Tuning a minibinder against a protein tyrosine phosphatase

The target is a vertebrate protein tyrosine phosphatase, or possibly one domain of it: MLQLCRITDALLISNARSACSDELVRQEGVTLCINVSKQQPFPSARVGTLRVPVYDDPAENLYRHLDRCADAVRGEEGRGGTTLVYCKNGRSRSAAVCAAYLMKHHSLSLADAFQMVKTARPVVEPNPGFWAQLEKYEQELERRRAEESGDLTAPPR

The starting design is a helical minibinder of 93 residues: SERARRDYRRMRRYVRWKLERYRPRLSPEKYRELRRRARELLREHERELPSEEELVLSYAPGMSLEDALEDQFDDVFNALMTALDDVIEELLR

Co-folded model of the target and the binder:
């Protein structure tokens, strides 16, 4: 069953098989594909591409990619485009990236960001290592916001 | 094989983590049943992990062996998680 799951007007999530349906990519107006895998292909359609080459393994460093991916989604949104984030199964890697975007650019807690992703695609479940990395990202974003506001009571890193 | 044993441990670790999230939502009896069903599913899907020899015969053109093994792991793992989600949904009713 091929399906692109819509999280926001600017953001979709799926598995790789669905992401490689040029028909679905065109129908949903996808302009950027963020492929969170080492080997999954990009669709043949003319879209922007960004590969995040990680396995779905708790030991992988996904954290180092989250900020760039979140900003890529926001930048594409600012150009009037729509981003599809996918991995092989659409369960873990892609879900973590989508949650990071929501945390950064929609100012959501990890719990609320994940719930938005889960509502759009019920099978999502980042692996335990990626969940821990998302918790770290949440703390970092909170620290950045406190520093921008000049709040001296901000939690330490 | 060493790879298959490592892949099995990855699946088992994921399953354990997933089951612990449901422990507070199930009676002790239902949680024991979930664990039993999960162990059965793990054994079934372990048998579906290919040997390195089988995979090379099926995926050799244009793909590294490690990437082909990870791709097959993702397929087997997705089937396992789907089956486990069905069991969990049944027990939560």
């Amino acid at each position: 069953m091929l399906q692109l799951c819509r999280i926001t007007d600017a953001l979709l999530i799926s598995n790789a098989r669905s992401a490689c349906s040029d028909e679905l990519v065109r129908q949903e107006g996808v302009t950027l594909c963020i492929n969170v895998s080492k080997q999954q292909p990009f669709p043949s359609a003319r879209v922007g591409t960004l590969r995040v080459p990680v396995y779905d393994d708790p030991a992988e460093n996904l954290y180092r990619h989250l900020d760039r991916c979140a900003d890529a989604v926001r930048g594409e949104e600012g150009r009037g485009g729509t981003t599809l984030v996918y991995c092989k199964n659409g369960r873990s890697r892609s879900a973590a990236v989508c949650a990071a975007y929501l945390m950064k650019h929609h100012s959501l807690s990890l719990a609320d960001a994940f719930q938005m992703v889960k509502t759009a695609r019920p099978v999502v479940e980042p692996n335990p290592g990626f969940w821990a990395q998302l918790e770290k990202y949440e703390q970092e974003l909170e620290r950045r916001r406190a520093e921008e506001s000049g709040d001296l009571t901000a939690p330490p890193r | 094989s060493e790879r298959a044993r490592r892949d099995y441990r990855r699946m088992r670790r994921y399953v354990r983590w997933k089951l612990e999230r449901y422990r507070p939502r199930l009676s002790p009896e239902k949680y024991r049943e979930l664990r039993r069903r999960a162990r059965e599913l793990l054994r079934e899907h372990e048998r579906e992990l290919p040997s390195e020899e089988e995979l090379v015969l099926s995926y050799a053109p244009g793909m590294s062996l490690e990437d082909a093994l990870e791709d097959q792991f993702d397929d087997v793992f997705n089937a396992l998680m789907t089956a486990l989600d069905d069991v969990i949904e049944e027990l939560l009713r």

The site consists mostly of target loops. The binder's fourth helix runs past the target's Gln39, Gln40, Tyr55 and Asn89 and brings acidic side chains to its Lys88, Arg91 and Arg93. The binder's first helix meets the target's Asp56, Glu125, Asn127, Pro128 and Trp131 with basic and aromatic residues. However plausible they look, all the structures and binding effects here are computed and have not been measured.

Each round tests a substitution in the binder against the working design, the best one so far.

The first is Asp67→Gln, in the fourth helix, where the aspartate hydrogen-bonds to the target's Gln39 and Tyr55. Predicted binding is sharply reduced. The variant cannot be placed reliably on the target, so its contacts are unknown. Glutamine is longer and uncharged, and either difference could upset those hydrogen bonds.

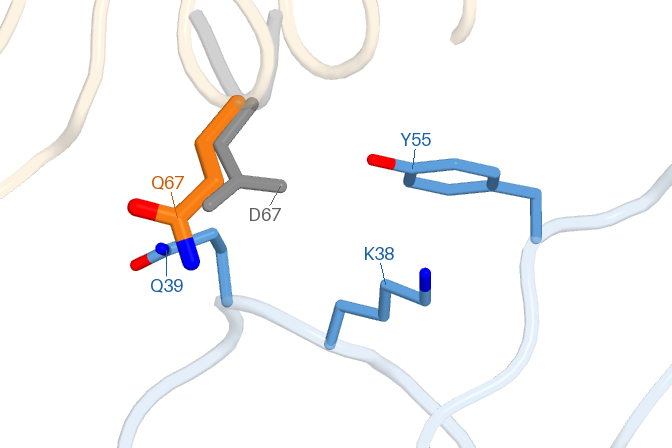
Asp67→Gln overlaid on the earlier pose near Lys38, Gln39 and Tyr55, with the old side chain in gray, the new one in orange and target residues in blue. Dashes in these pictures mark polar contacts in a single prediction; some don't hold up in repeat predictions, and the text doesn't count them.

Next comes Asp74→Tyr, further along that helix. The aspartate lies against the target's Lys88, hydrogen-bonds to Asn89 through a backbone atom and forms a salt bridge with Arg93. This variant ranks far lower, and it has no trustworthy binding pose. A bulky, neutral ring cannot supply the salt bridge and may also crowd the surrounding loops.

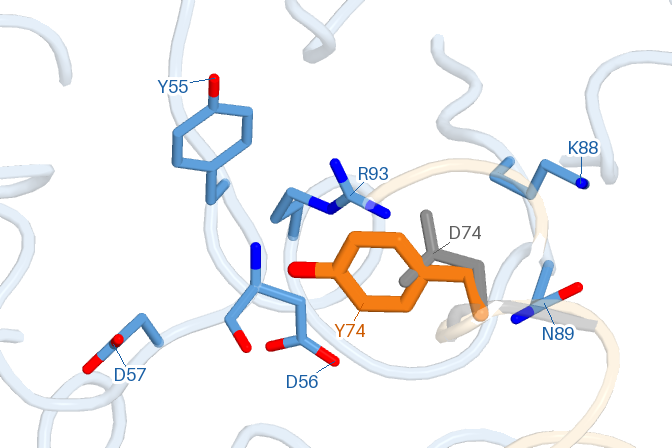
Asp74→Tyr overlaid on the earlier pose, with the target's Asp56, Lys88, Asn89 and Arg93.

Asp74→Glu changes the same partner of the target's Lys88, Asn89 and Arg93. Predicted affinity is higher, and this becomes the working design. Glutamate keeps all those interactions, and its extra methylene may let the carboxylate reach Arg93 more comfortably. Elsewhere, binder Met63 settles against target Gln39, while binder Trp17 leaves target Trp131 and binder Asp71 loses a backbone hydrogen bond with target Lys88.

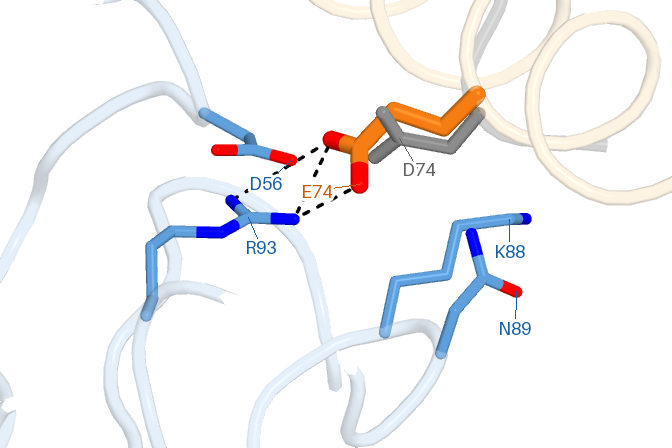
Asp74→Glu with the target's Asp56, Lys88, Asn89 and Arg93.

Glu66→Ser shortens a fourth-helix residue that only grazes the target's Tyr55. The substitution is predicted to be harmful. Serine grazes the ring too, so the contacts offer little explanation. Its weaker tendency to form a helix is one possible cause.

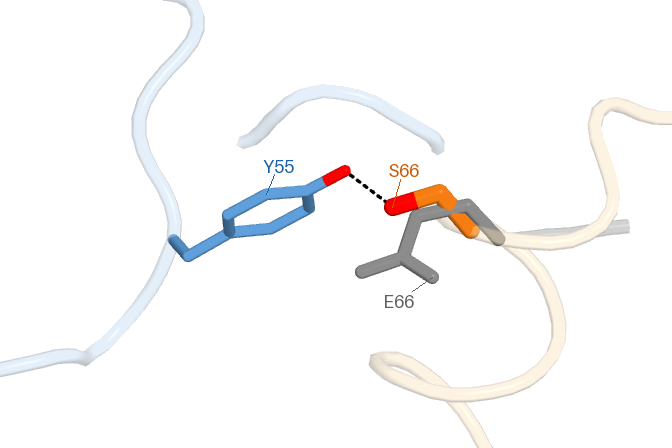
Glu66→Ser beside the target's Tyr55.

In the first helix, Tyr22→Lys replaces a residue with no lasting hold on the target. Predicted binding is essentially unchanged, and the tyrosine stays. Lysine finds no partner either, which suggests that this position lies outside the interface.

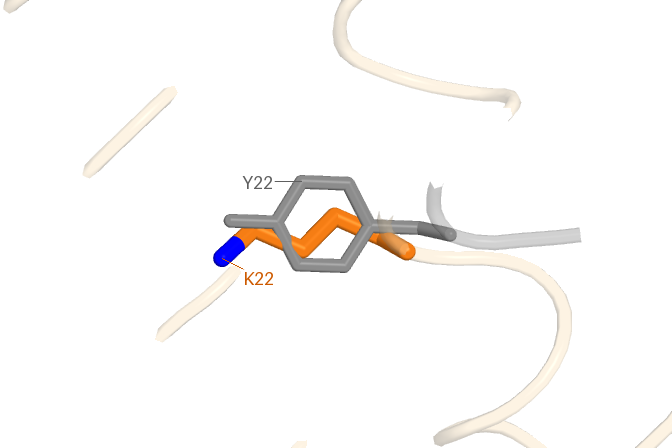
Tyr22→Lys, with no target residue near enough to show.

Met81→Leu alters a fourth-helix side chain that rests against the target's Arg91. It is expected to enhance affinity, and Leu81 joins Glu74 in the working design. Leucine makes the same contact. An arginine's hydrocarbon stem offers a surface for nonpolar packing, and leucine, being less flexible than methionine, may give up less freedom in covering it.

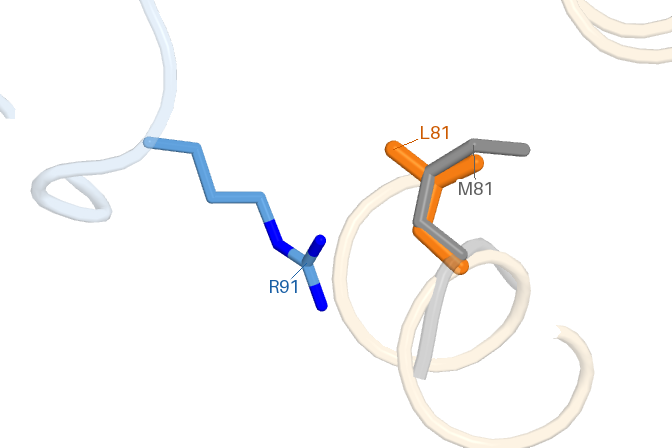
Met81→Leu beside the target's Arg91.

Glu66→Arg reverses the charge of the residue that brushes the target's Tyr55. The variant ranks about level and is not kept. Arginine lies more fully against the ring, while binder Glu70 comes close to the similarly charged target Asp57. These effects may cancel, or both may simply be small.

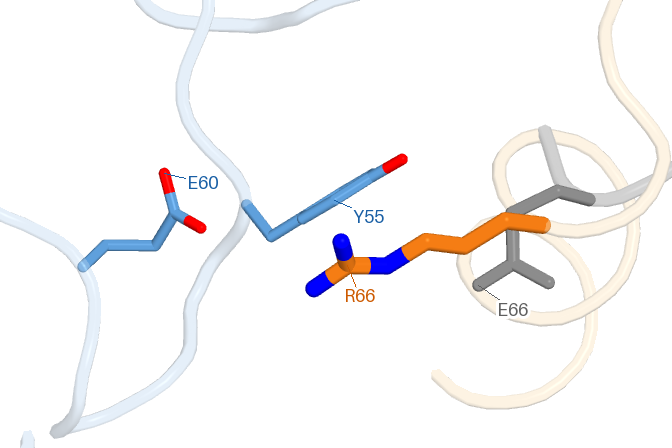
Glu66→Arg with the target's Tyr55 and Glu60.

With Glu74→Ile, the residue in question contacts the target's Lys88 and Asn89, pairs with Arg93 and sits near the negative charge of Asp56. Predicted affinity is much lower. No dependable pose emerges. Isoleucine is much smaller than tyrosine yet fares badly too, which points to the missing carboxylate as the shared problem.

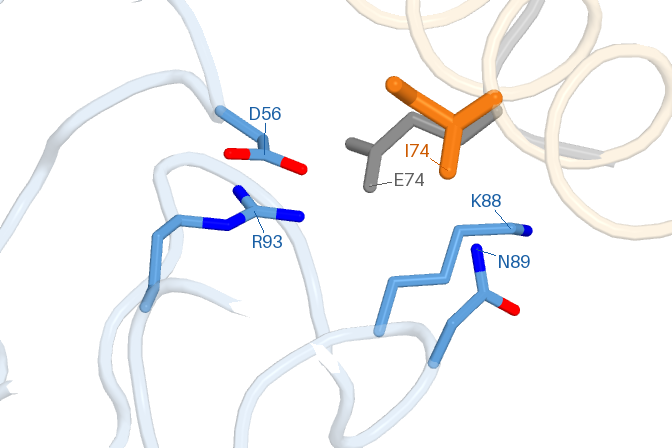
Glu74→Ile overlaid on the earlier pose, with the target's Asp56, Lys88, Asn89 and Arg93.

One helical turn along is Asn78→Trp. The asparagine nestles against the target's Asn89 and hydrogen-bonds to Arg91. This change is predicted to be very harmful. Tryptophan touches both residues, but the hydrogen bond is gone, as is the backbone hydrogen bond between binder Glu74 and target Asn89. A large ring seems a poor replacement for a small amide that can accept a hydrogen bond from arginine.

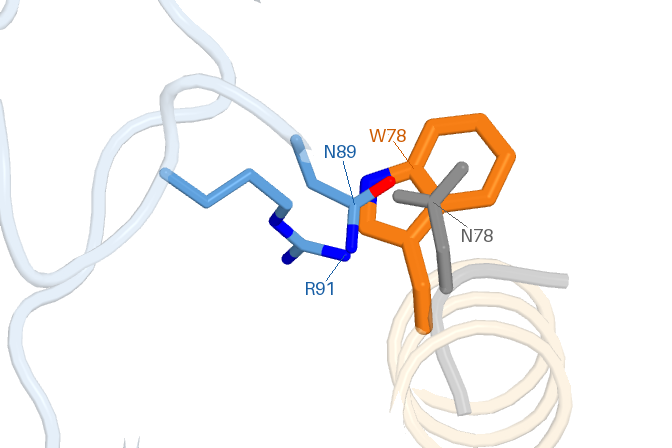
Asn78→Trp with the target's Asn89 and Arg91.

Glu74→Asp restores the original residue opposite the target's Lys88, Asn89 and Arg93, now with Leu81 present in the binder. It ranks lower, so glutamate stays. Aspartate has the same partners, and binder Asp71 even regains its backbone hydrogen bond with target Lys88. The preference for glutamate has now appeared in both directions, and probably reflects the geometry of the salt bridge.

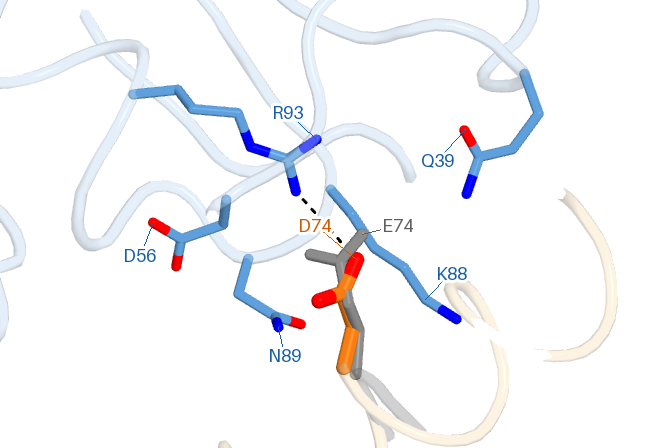
Glu74→Asp with the target's Gln39, Asp56, Lys88, Asn89 and Arg93.

Glu66→Gln removes the charge from the side chain that skims the target's Tyr55. The substitution is predicted to be harmless but brings no gain, and is set aside. Glutamine makes the same faint contact. Since acidic, basic and neutral long side chains perform alike here, length or helix preference seems to matter more than charge.

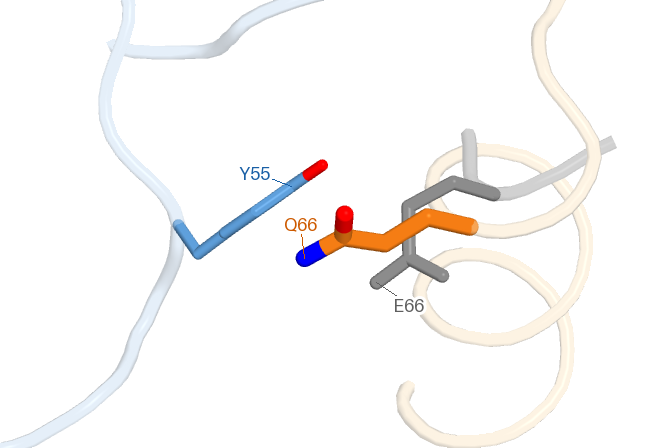
Glu66→Gln beside the target's Tyr55.

Asp71→Glu lengthens a fourth-helix residue that hydrogen-bonds to the target's Gln40 and forms a salt bridge with Lys88. Predicted binding is about the same, and aspartate is retained. Glutamate preserves both interactions, adding contact with Gln39 and a backbone hydrogen bond with Lys88. Meanwhile binder Glu74 moves away from target Asp56 and loses its bond to Asn89. There appears to be room for either acid.

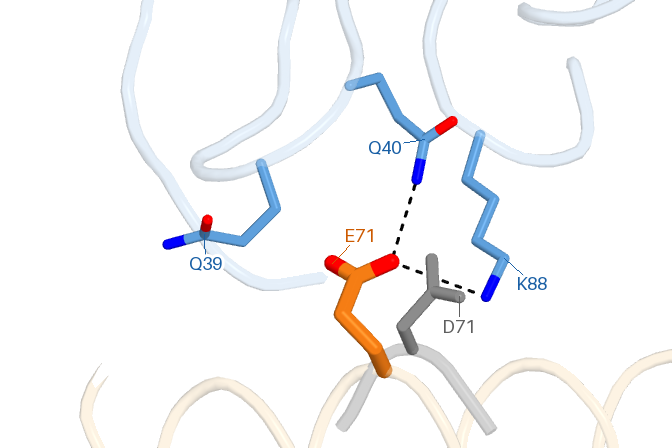
Asp71→Glu with the target's Gln39, Gln40 and Lys88.

Phe77→Gln changes a fourth-helix residue that has no consistent contact with the target. Predicted binding is improved, and Gln77 is carried forward. The glutamine itself just reaches the target's Asp56, but the first helix engages more: binder Arg10, Arg13 and Trp17 now lie against target Asp57, Pro58 and Trp131, respectively. Binder Glu74 loses its bond to target Asn89, but also its unfavorable closeness to Asp56. Removing the ring may let the helices settle better, which would make the benefit largely indirect.

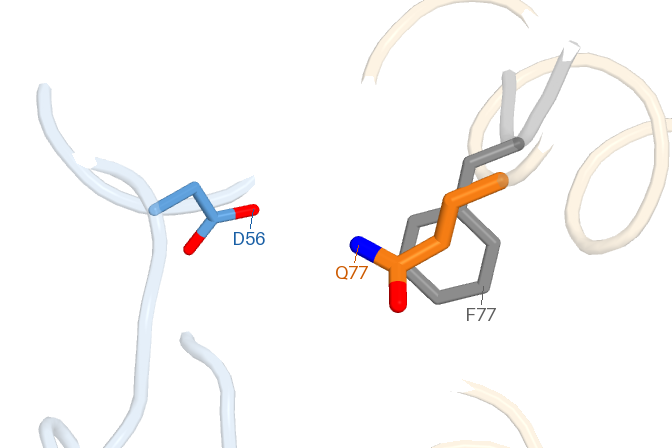
Phe77→Gln beside the target's Asp56.

Ser51→Asn falls in a binder loop, where the serine makes no regular contact with the target. The ranking hardly moves, and serine remains. Asparagine is equally unengaged, as might be expected for an exchange of small polar residues away from the site.

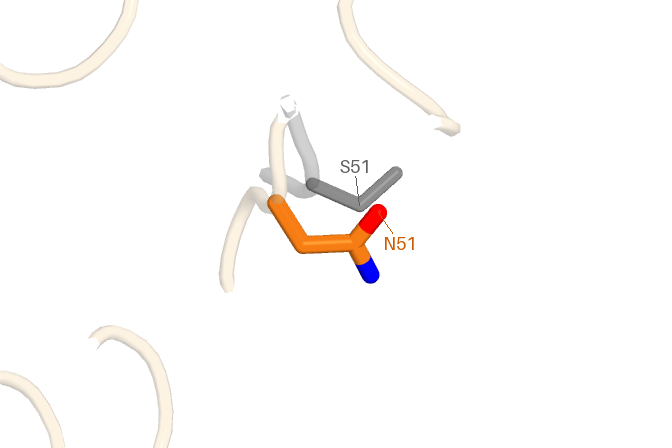
Ser51→Asn, with no target residue within range of the drawing.

Leu81→Phe puts a ring in place of the leucine resting on the target's Arg91. It is expected to reduce affinity. Phenylalanine makes only glancing contact with the arginine. Binder Arg10 and Arg13 lose their packing against target Asp57 and Pro58, and binder Glu74 returns toward target Asp56, though it regains its bond to Asn89. The rigid ring probably fits less well than leucine and shifts the binder.

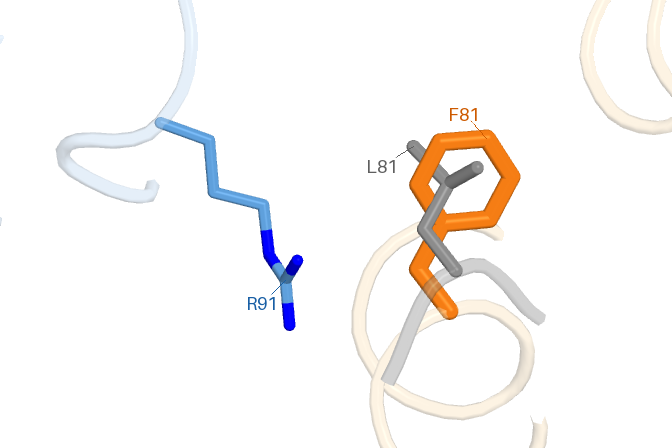
Leu81→Phe beside the target's Arg91.

Glu66→Arg is tested again, now in a design containing Gln77, where the glutamate lies against the target's Tyr55. Predicted affinity is again about unchanged, and glutamate stays. Arginine keeps the contact with the ring. Binder Arg6 gains a salt bridge with target Asp57, while binder Arg10 loses its hydrogen bond to the backbone of target Asp56, perhaps an even trade.

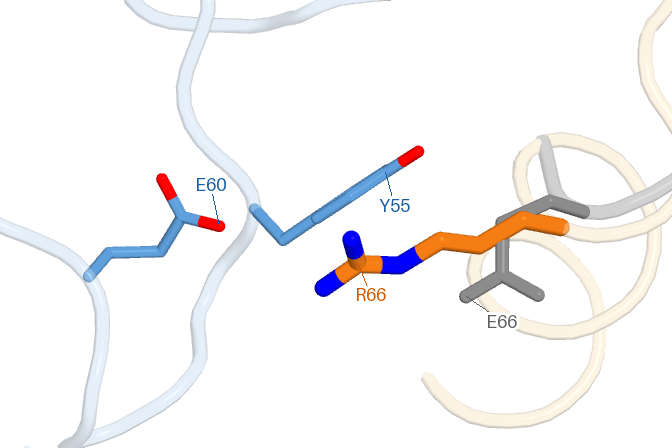
Glu66→Arg with the target's Tyr55 and Glu60.

Glu89→Ala trims a residue near the end of the binder's fourth helix that has no stable partner on the target. The variant ranks about the same and is not adopted. Alanine also stays clear of the target. Binder Trp17 picks up contacts with target Glu125 and Pro126, apparently too minor to matter.

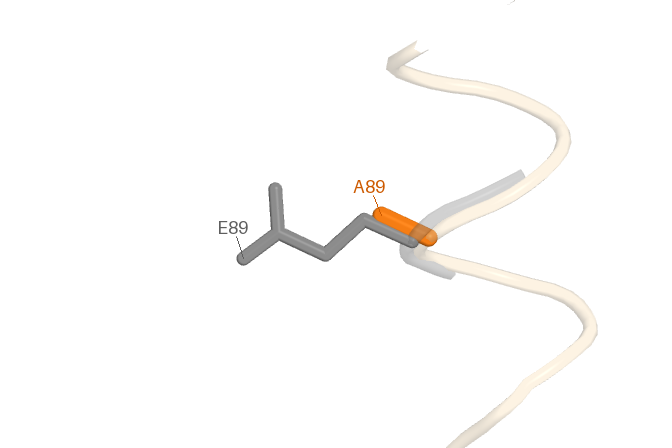
Glu89→Ala, with no target residue close enough to appear.

Asp67→Glu extends the acid that hydrogen-bonds to the target's Tyr55 and, through a backbone atom, to Gln39. Predicted binding is reduced, so aspartate stays. The Gln39 bond survives, but the Tyr55 bond does not. Binder Glu66 also leaves that tyrosine and binder Arg13 leaves target Pro58, although binder Tyr14 and Trp17 gain contact with target Glu125. Both longer residues tried here do worse, glutamine much more so, suggesting that short reach and negative charge each count.

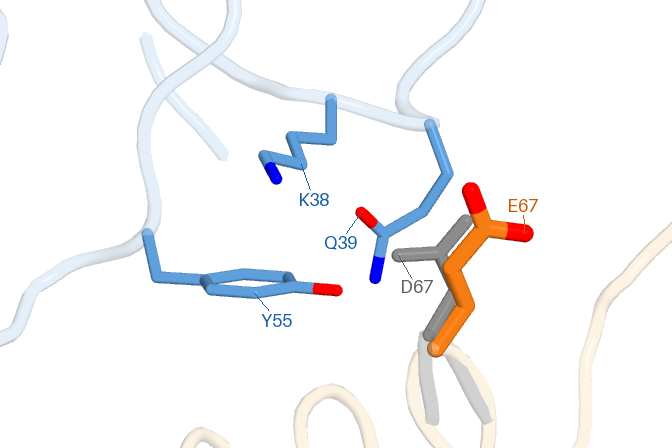
Asp67→Glu with the target's Lys38, Gln39 and Tyr55.

The best design overall carries Asp74→Glu/Phe77→Gln/Met81→Leu. It ranks far higher than the starting design, and its interface is predicted with confidence.

Its sequence is: SERARRDYRRMRRYVRWKLERYRPRLSPEKYRELRRRARELLREHERELPSEEELVLSYAPGMSLEDALEDQFEDVQNALLTALDDVIEELLR

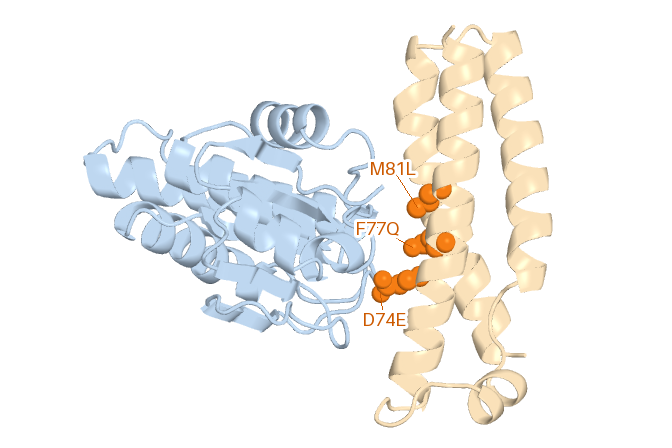
The whole final complex, with the target in pale blue, the binder in pale orange and the side chains that differ from the start as orange spheres.

For this target, the predictions favor a helix that presents acids and small polar groups to the basic patch of Lys88, Arg91 and Arg93. Binder position 74 needs a carboxylate for target Arg93, preferably glutamate. Position 67 does best as aspartate, bonded to target Gln39 and Tyr55, while position 71 accepts either acid opposite target Gln40 and Lys88. Around target Arg91, the models prefer a hydrogen-bonding asparagine at binder position 78 and a compact, nonpolar leucine at 81. Glutamine beats phenylalanine at 77, and position 66 tolerates long side chains regardless of charge.

Other modelled contacts were never tested by substitution. Binder Asp75 pairs with target Lys88, and binder Thr82 and Asp85 engage target Arg91. On the first helix, Arg10, Lys18 and Arg21 meet the target's acidic Asp57 and Glu125, while Tyr14 and Trp17 cover its Pro128.

The predictions argue against aromatic rings at binder positions 74, 77, 78 and 81, losing the charge at 74, lengthening 67 and shrinking 66 to serine. The substitutions tried away from the site, at 22, 51 and 89, offer no predicted gain.